# A nanobody against a bacterial DUF302 domain-containing protein

## The starting design and how it sat

The starting design was a 118-residue nanobody (VHH) modelled against a bacterial DUF302 domain-containing protein. All structures here were predicted, and effects on binding were computed from them rather than measured. Residues are numbered sequentially along each chain, not by an antibody scheme.

Target sequence: MQQLDYTVETKNNFEDTVISIEAKAQEKGFRVLAVHDVKATLESKGFNRDPLTIIEICNAKYASEVLAKDIKLALMLPCPICVYVEDNKTFISAMRPAAIPDFFPEADIKTIADEVDKIVVSILDEIK

Starting nanobody: QVQLVETGGGLVQAGGSLRLSCATSGFLEMALLMGWYRQAPGKERELVASIIGDDRTNYADSVKGRFTISRDNAKNTISLEMNSLKPDDTAVYYCNIWSRLFPAGSNWGQGTQVTVSS

Structure prediction before any mutation:
Amino acid sequence: MQQLDYTVETKNNFEDTVISIEAKAQEKGFRVLAVHDVKATLESKGFNRDPLTIIEICNAKYASEVLAKDIKLALMLPCPICVYVEDNKTFISAMRPAAIPDFFPEADIKTIADEVDKIVVSILDEIK
Amino acid sequence: QVQLVETGGGLVQAGGSLRLSCATSGFLEMALLMGWYRQAPGKERELVASIIGDDRTNYADSVKGRFTISRDNAKNTISLEMNSLKPDDTAVYYCNIWSRLFPAGSNWGQGTQVTVSS
């Protein structure tokens, strides 16, 4: 049984961590489709919070394959990687792709999910 | 971080029924994946019932037709109605949820023991 997320603390500061994740994802064949500076967005609307950035990564081939098997997998795409500060520590958190097949047992996506899971975990492990 | 508390387990005779409840610390209506899992001694935790999005449910073949998962967003609870219980259903039952808006927790609760006697 897979946990639903993979979360690690990094010794790098918040800003460097975001930059490193973008670079590492591209090195491993994923495009960064969006980077959401959630703190900046909320502050523009009058709310405060500690830093949180969501980095959305995607590989078009993997995405096309899983969407062909079950369109509701669009709820899981693109893969989000979160960088956030809590108690003055920086964390990186991502959904475990390897946990997704249990929710879509008829879609036959385990091989794809396991391949993507290894890549996502390696991105976090190489940066932390 | 979402906290999860499972309740409603107990000892019941085969053929009986139980209703499990999972209290979440909030944000249930924003969850994309919700599930009830069970873990028997010496076995891995397995997903037995799930909700994807608003209303798409799945059940393991071993519980299909006997178990029903539901959620109540107003109370921030997920429920598992278990009917026609069998000794093979004996396990510790856990819930979990996931959402894109917050780092999803792998914070399993303590679970609730279900014991089905023959």
């Amino acid at each position: 049984m897979q946990q639903l997320d993979y979360t690690v603390e990094t010794k790098n500061n918040f800003e460097d961590t975001v930059i490193s994740i973008e670079a590492k994802a591209q090195e491993k064949g994923f495009r960064v489709l969006a980077v959401h500076d959630v703190k900046a967005t909320l502050e523009s609307k009058g709310f405060n919070r500690d830093p949180l950035t969501i980095i959305e990564i995607c590989n078009a081939k993997y995405a096309s394959e899983v969407l062909a098997k079950d369109i509701k997998l669009a709820l899981m795409l693109p893969c989000p990687i979160c960088v956030y500060v809590e108690d003055n520590k920086t964390f990186i958190s991502a959904m475990r792709p390897a946990a997704i097949p249990d929710f879509f047992p008829e879609a036959d996506i385990k091989t794809i999910a396991d391949e993507v899971d290894k890549i996502v975990v390696s991105i976090l492990d190489e940066i932390k | 971080q979402v906290q999860l508390v499972e309740t409603g387990g107990g000892l019941v005779q085969a053929g009986g029924s139980l209703r499990l409840s999972c209290a979440t610390s909030g944000f249930l209506e924003m969850a994309l994946l919700m599930g009830w899992y069970r873990q028997a001694p010496g076995k891995e935790r397995e997903l037995v019932a799930s909700i994807i999005g608003d209303d798409r449910t799945n059940y393991a073949d071993s519980v299909k037709g006997r178990f029903t998962i539901s959620r109540d967003n107003a109370k921030n609870t997920i429920s598992l109605e278990m009917n026609s219980l069998k000794p093979d259903d004996t396990a510790v039952y856990y819930c979990n949820i996931w959402s894109r808006l917050f780092p999803a927790g792998s914070n399993w609760g303590q679970g609730t023991q279900v014991t089905v006697s023959s």

The nanobody lay across a largely hydrophobic surface of helices, strands and loops. From CDR1, Leu32 and Leu33 rested on target Met76. Leu33, framework Leu47, and Ser50 and Ile52 of CDR2 gathered around target Phe103, while the binder's Arg56 formed a salt bridge with target Asp70.

In CDR3, Trp98 covered target Leu4, Met76, Pro80 and Met95. Arg100 paired with target Glu56 and hydrogen-bonded to the backbone of target Pro78, and Pro103 lay against target Tyr84 and Ser93.

Each candidate was built on the best design so far, called the reference, and compared with it.

## CDR1 and the CDR3 loop

The first candidate, L32I, replaced the CDR1 leucine that rested on target Met76. The predicted interaction gained strength over the starting design. Ile32 lay against target Leu75 instead, and the binder's Pro103 picked up target Cys82 and a backbone hydrogen bond to target Ser93. Isoleucine is as hydrophobic as leucine but branches closer to the backbone, which may have seated the binder better against this helix. L32I became the reference.

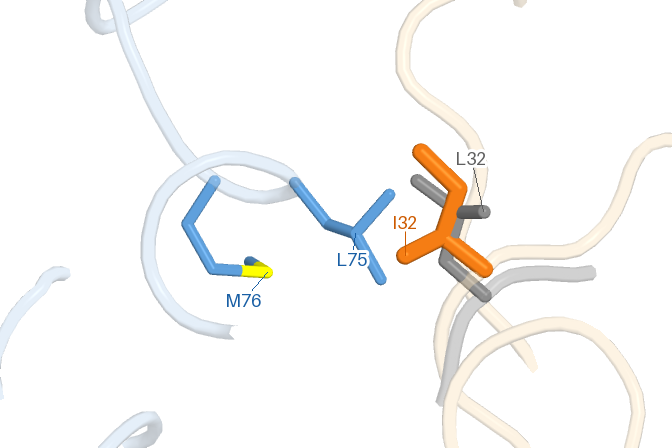
Close-up of L32I beside target Leu75 and Met76, with the old side chain in gray, the new one in orange and target residues in blue. Each close-up shows one of several predicted models, with close polar atoms joined by dashes; the text follows the consensus of the predictions, so the two can differ.

S106Y put an aromatic ring in place of a CDR3 serine that had no consistent contact with the target. This variant was predicted to bind about as well as the reference. Tyr106 only grazed target Asp5, and the binder's Pro103 shifted from target Tyr84 and Ser93 toward Ile54 and Pro80. The ring apparently found little to cover, and it was not kept.

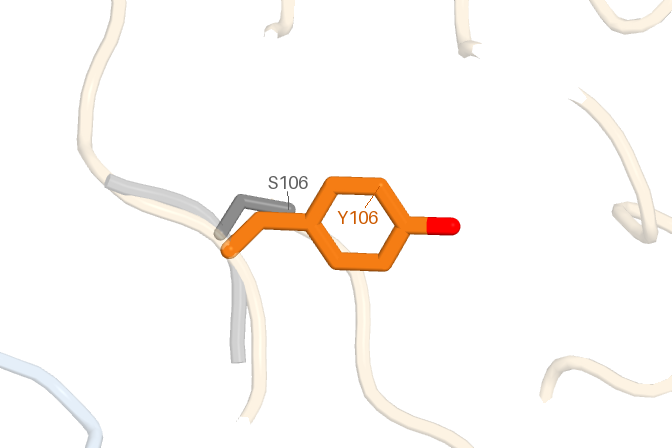
Close-up of S106Y, with no target residue near enough to be drawn.

N96Q+P103Y changed both ends of the CDR3 contact surface. Asn96 had touched target Leu4, and Pro103 had sat on target Leu52, Cys82 and Tyr84, with its backbone bonded to Ser93. With this pair, the binder may well hold the target less avidly, according to the prediction. Gln96 still reached Leu4, but Tyr103 touched only Cys82 and Ser93, without the hydrogen bond. The backbone bond from binder Gly105 to target Asp5 also disappeared. Losing proline's rigidity could have loosened the loop, although neither replacement was tried alone. Both were dropped.

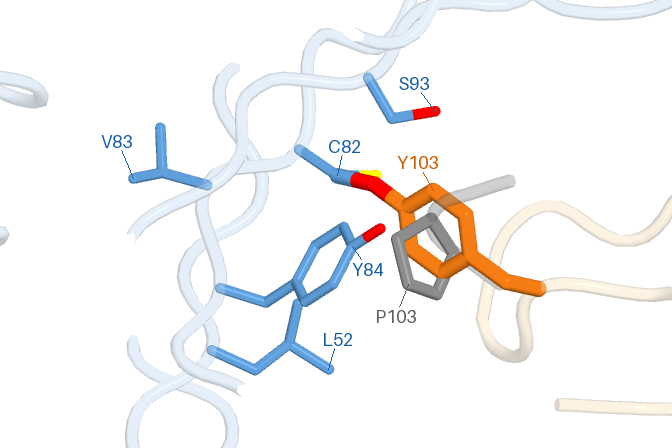
Close-up of P103Y near target Leu52, Cys82, Tyr84 and Ser93, with the old binder laid onto the new pose.

F102Y added a hydroxyl to a CDR3 phenylalanine that made no lasting target contact. It left predicted binding essentially unchanged. Tyr102 did not engage the target either, which probably explains the indifference. Framework Tyr37 and Glu44 picked up target Met1, while the binder's Pro103 let go of target Tyr84. The reference stayed as it was.

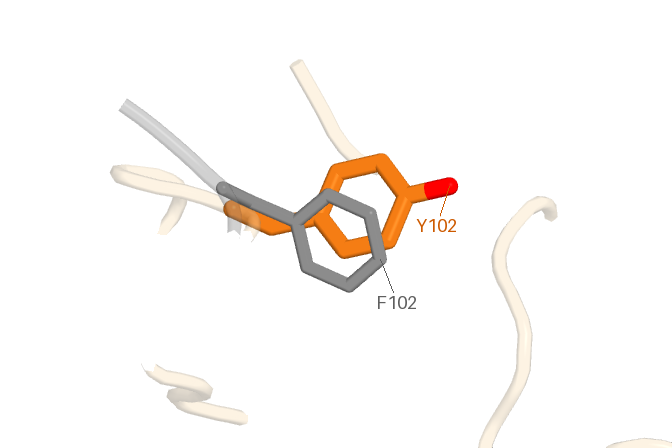
Close-up of F102Y, with no target residue close enough to appear.

## Around target Met76 and the neighbouring strands

N96D+W98L replaced the asparagine against target Leu4 and the tryptophan spanning target Met76, Pro80 and Met95. The modelled interaction lost a great deal of strength against the reference. No reliable pose emerged, so there were no new contacts to read. Leucine covers much less surface than tryptophan, and aspartate would bring a charge next to a hydrophobic side chain. Either could have been responsible, and the pair was discarded.

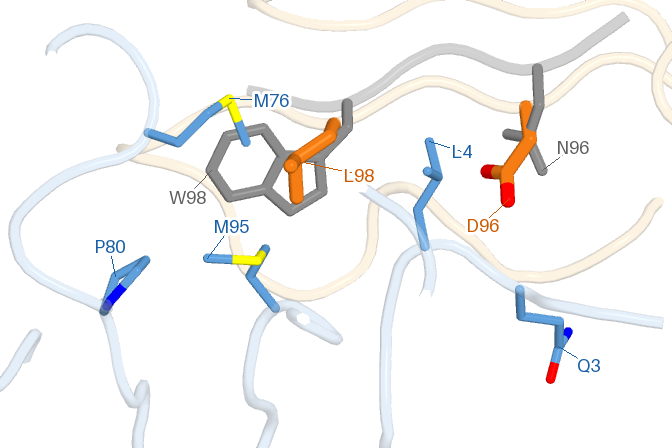
Close-up of N96D+W98L with target Leu4, Met76, Pro80 and Met95.

L33M altered the CDR1 leucine lodged among target Met76, Met95 and Phe103. This variant was predicted to bind worse. Met33 reached the same residues, and binder Asp55 gained a salt bridge with target Lys72, but Arg100 came off target Pro80 and framework Trp108 came off target Met1. A flexible, unbranched chain may have filled the space less snugly than leucine did. Leu33 was retained.

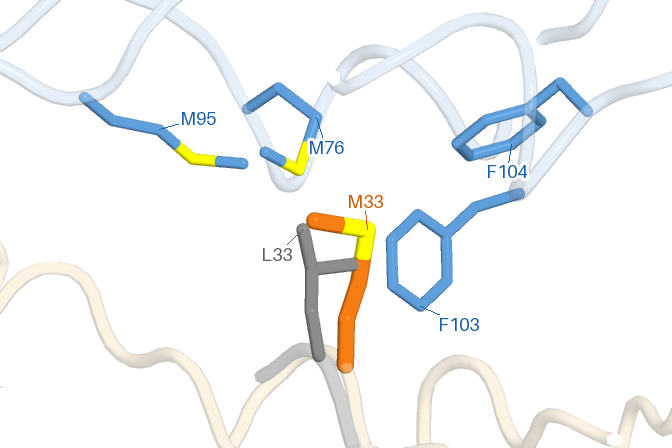
Close-up of L33M among target Met76, Met95, Phe103 and Phe104.

L101F enlarged a CDR3 leucine that only brushed target Leu52 and Ile54. The model suggested that the binder may well hold the target just as before. Phe101 found no stable partner. Small gains at target Met1 and Pro78 came with the loss of the loop's backbone bonds to target Ser93 and Asp5. Extra hydrophobic bulk seemed to offer nothing here, and the replacement was set aside.

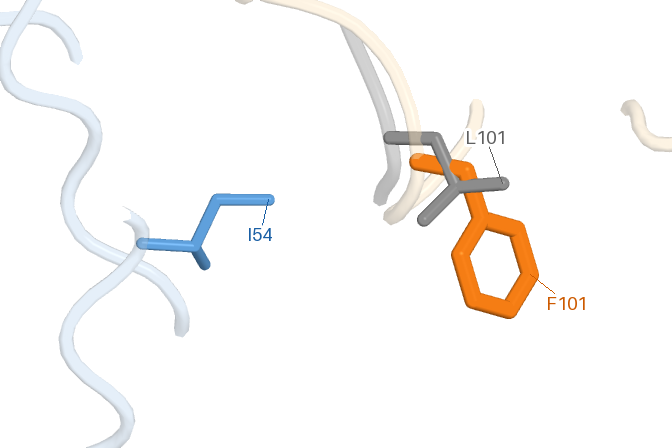
Close-up of L101F near target Ile54.

L33W returned to the leucine between target Met76, Met95 and Phe103, this time with the largest side chain. It sharply weakened predicted binding. The complex could not be modelled with confidence, plausibly because an indole ring was too big for a space that suited leucine. It was not carried forward.

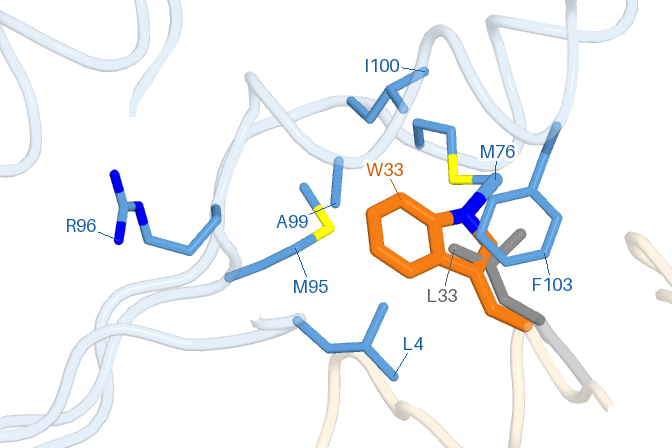
Close-up of L33W with surrounding target residues including Leu4, Met76, Met95 and Phe103.

## CDR3 along the target's N-terminal strand

S106V gave the non-contacting CDR3 serine a small hydrophobic substitute. The predicted interaction kept about the strength of the reference. Like tyrosine before it, Val106 merely skimmed target Asp5. The binder's Arg100 gained a hydrogen bond to the backbone of target Met76, while Gly105 lost its bond to Asp5. Position 106 appeared to lie too far out to matter much, and serine stayed.

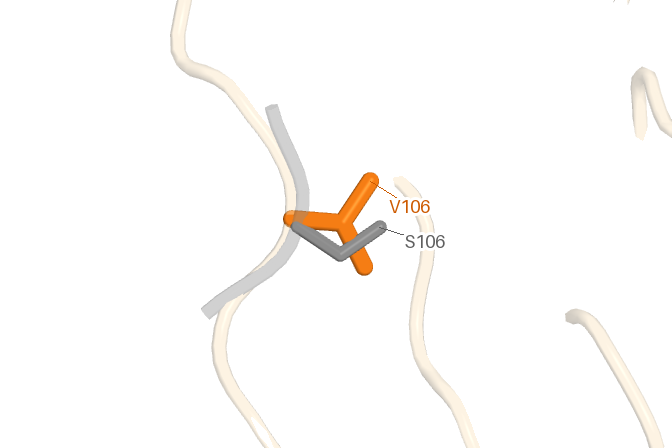
Close-up of S106V, with no target residue within drawing distance.

M34I+G105F combined replacements in CDR1 and CDR3. Met34 had lightly touched target Phe103, and Gly105 had bonded to target Asp5 through its backbone. This variant was predicted to bind the target better. Ile34 remained marginal, whereas Phe105 kept the backbone bond and laid its ring on target Met95. Framework Trp108 also gained target Leu4, although Arg100 left target Pro80 and Pro103 lost its bond to target Ser93. Covering hydrophobic surface where glycine offered no side chain is a plausible explanation, but the effects of the replacements were never separated. Both joined L32I in the reference.

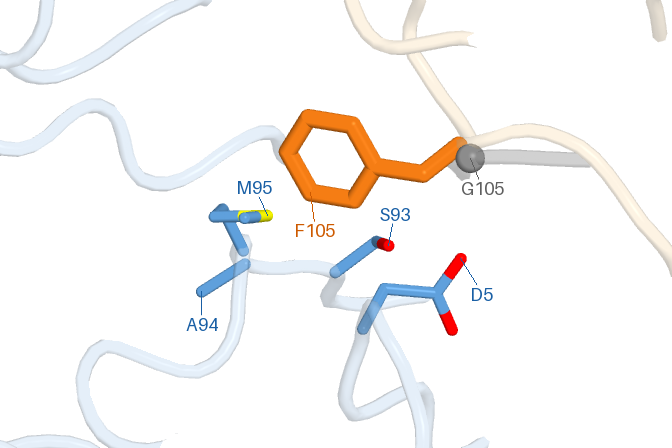
Close-up of G105F beside target Asp5, Ser93, Ala94 and Met95.

## Target Glu56 and the Phe103 patch

R100Y replaced the CDR3 arginine that formed a salt bridge with target Glu56 and a hydrogen bond to the backbone of Pro78. With it, the binder may well grip the target far less avidly, the prediction indicated. Tyr100 lay on target Pro80 but made neither polar interaction, and the binder's Ile32 slipped off target Leu75. A neutral ring presumably could not stand in for a long, positively charged hydrogen-bond donor. Arg100 stayed.

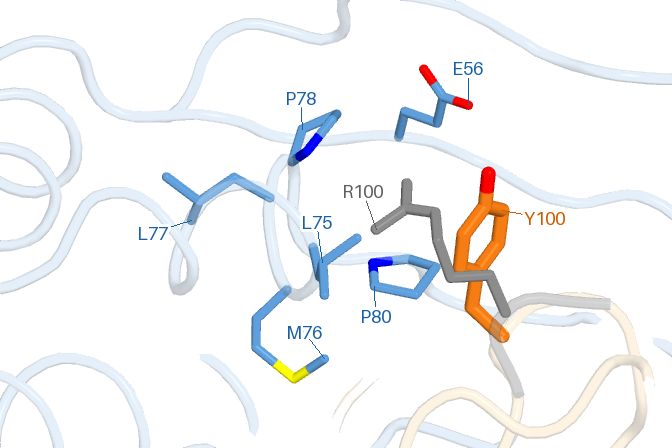
Close-up of R100Y with target Glu56, Met76, Pro78 and Pro80.

L33N swapped the CDR1 leucine, which in this reference touched target Met76 and Phe103, for a polar residue of similar size. It greatly weakened predicted binding and yielded no trustworthy pose. An amide would probably be poorly satisfied among these nonpolar neighbours. Together with the methionine and tryptophan results, this suggested that position 33 needed both the shape and the hydrophobicity of leucine, which was kept.

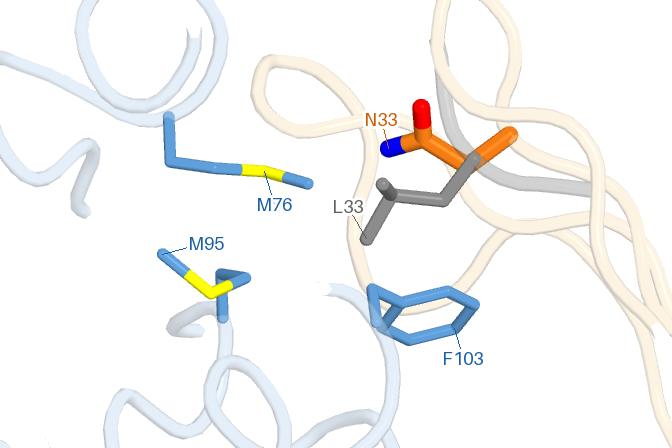
Close-up of L33N among target Met76, Met95 and Phe103.

S50K lengthened and charged the small CDR2 residue lying against target Phe103. The computed interaction fell far below the strength of the reference. The binder again had no dependable placement. Lysine probably lacked room beside the aromatic ring, and burying its charge would be costly. The candidate was dropped.

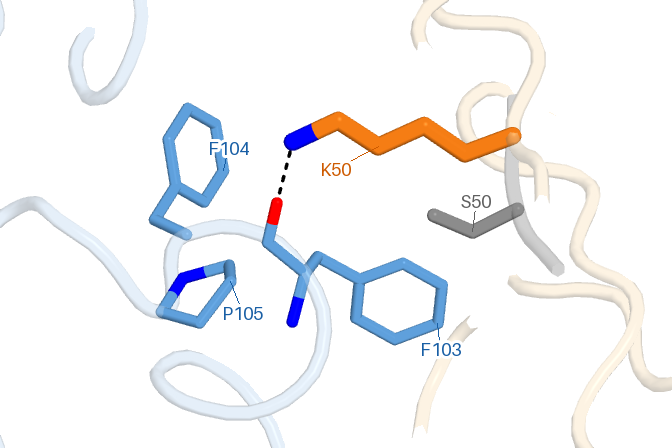
Close-up of S50K next to target Phe103, Phe104 and Pro105.

R100W tried a larger aromatic in place of the arginine bonded to target Glu56 and Pro78. This variant was predicted to bind much worse. Trp100 settled on target Pro80 without the salt bridge or the backbone bond, and binder Phe105 lost target Met95. As with tyrosine, ring packing seemed a poor exchange for arginine's polar interactions, so the reference stood.

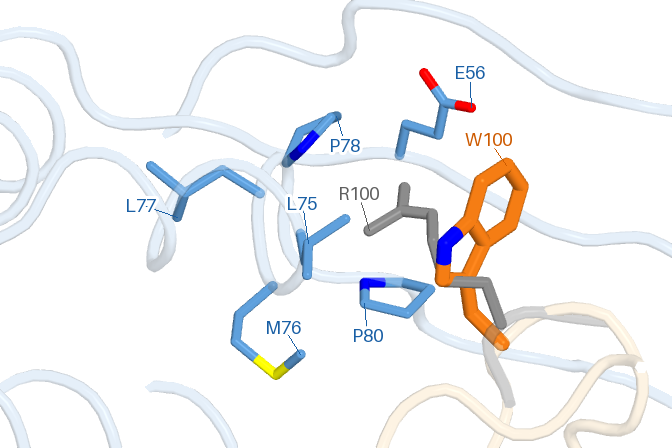
Close-up of R100W with target Glu56, Met76, Pro78 and Pro80.

I52L moved the branch point of the CDR2 isoleucine that rested on target Phe103 and Phe104. In the model's estimate, the binder may well hold the target less avidly as a result. Leu52 kept Phe104 but exchanged Phe103 for target Leu75, and binder Leu33 regained target Met95. Isoleucine's shape apparently fitted the adjacent rings better, and it was retained.

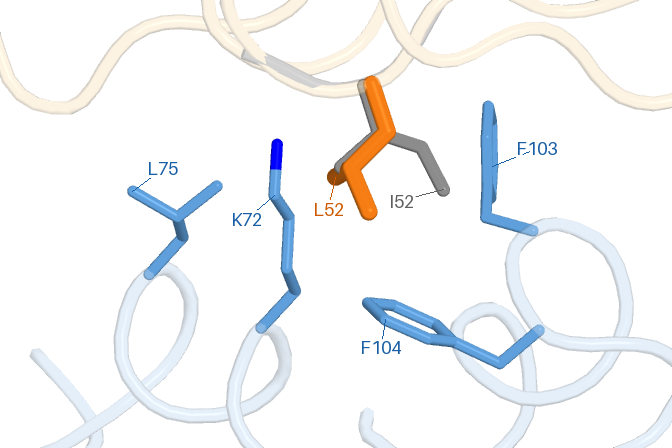
Close-up of I52L with target Lys72, Leu75, Phe103 and Phe104.

## The outer edge of CDR3

L101E put a negative charge in place of a leucine that, in this reference, had no steady hold on the target. It strengthened predicted binding. Glu101 only just reached target Ile54. The neighbouring Arg100 added a hydrogen bond to the backbone of target Met76, and framework Arg45 lost target Met1. These contacts did not clearly explain the gain, since the same Arg100 bond had appeared with S106V to no benefit. An exposed position may simply have suited glutamate better than leucine or phenylalanine. L101E was carried forward.

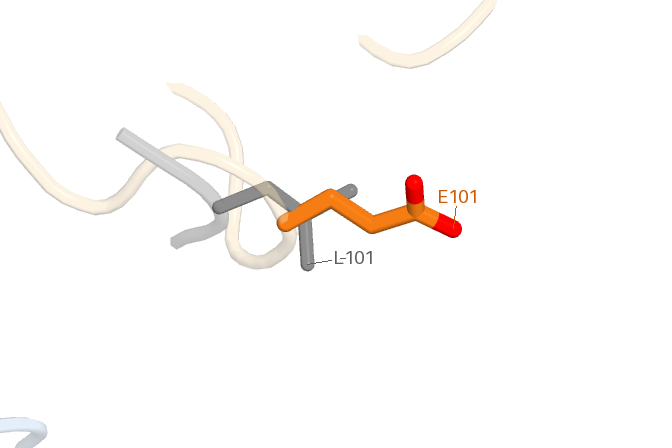
Close-up of L101E, with no target residue near enough to be shown.

## The resulting complex

The best design overall was L32I+M34I+L101E+G105F. It was predicted to bind far better than the starting design, and its interface was modelled with confidence. Phe105 by then touched target Leu4, Asp5, Met95 and Phe103, while the binder's Pro103 rested on target Ile54, Pro80 and Cys82.

Final nanobody: QVQLVETGGGLVQAGGSLRLSCATSGFLEMAILIGWYRQAPGKERELVASIIGDDRTNYADSVKGRFTISRDNAKNTISLEMNSLKPDDTAVYYCNIWSREFPAFSNWGQGTQVTVSS

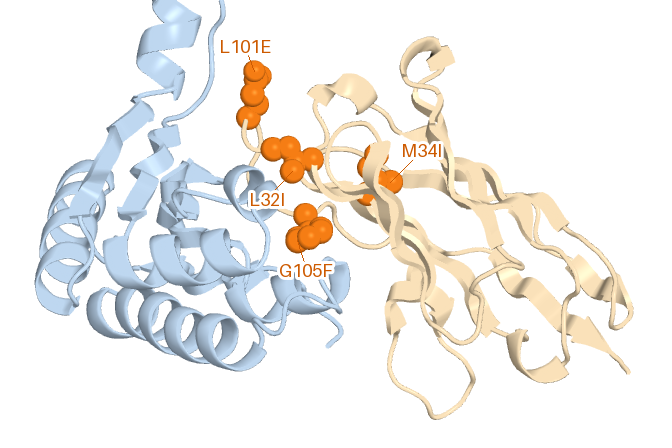
The whole final complex, with the target in pale blue, the binder in pale orange and the side chains that differ from the start as orange spheres.

## What the target wants from a binder

The predictions favored closely fitted hydrophobic side chains over target Leu75, Met76, Met95, Phe103 and Phe104. On the binder, that meant isoleucine at 32 and 52, leucine at 33 and a small residue such as serine at 50. They also favored arginine at 100, pairing with target Glu56 and donating hydrogen bonds to the backbone of Met76 and Pro78.

Trp98, Pro103 and Phe105 covered the target's strands, though the support for each came from paired replacements. The binder's Arg56 salt bridge to target Asp70 was present in both the starting and final designs but was never tested. At the edge, glutamate was preferred at 101, and the replacements tried at 102 and 106 made little difference.

The predictions argued against a bulkier, more flexible or polar residue at 33, lysine at 50, leucine at 52, aromatics at 100, and the pairs N96D+W98L and N96Q+P103Y.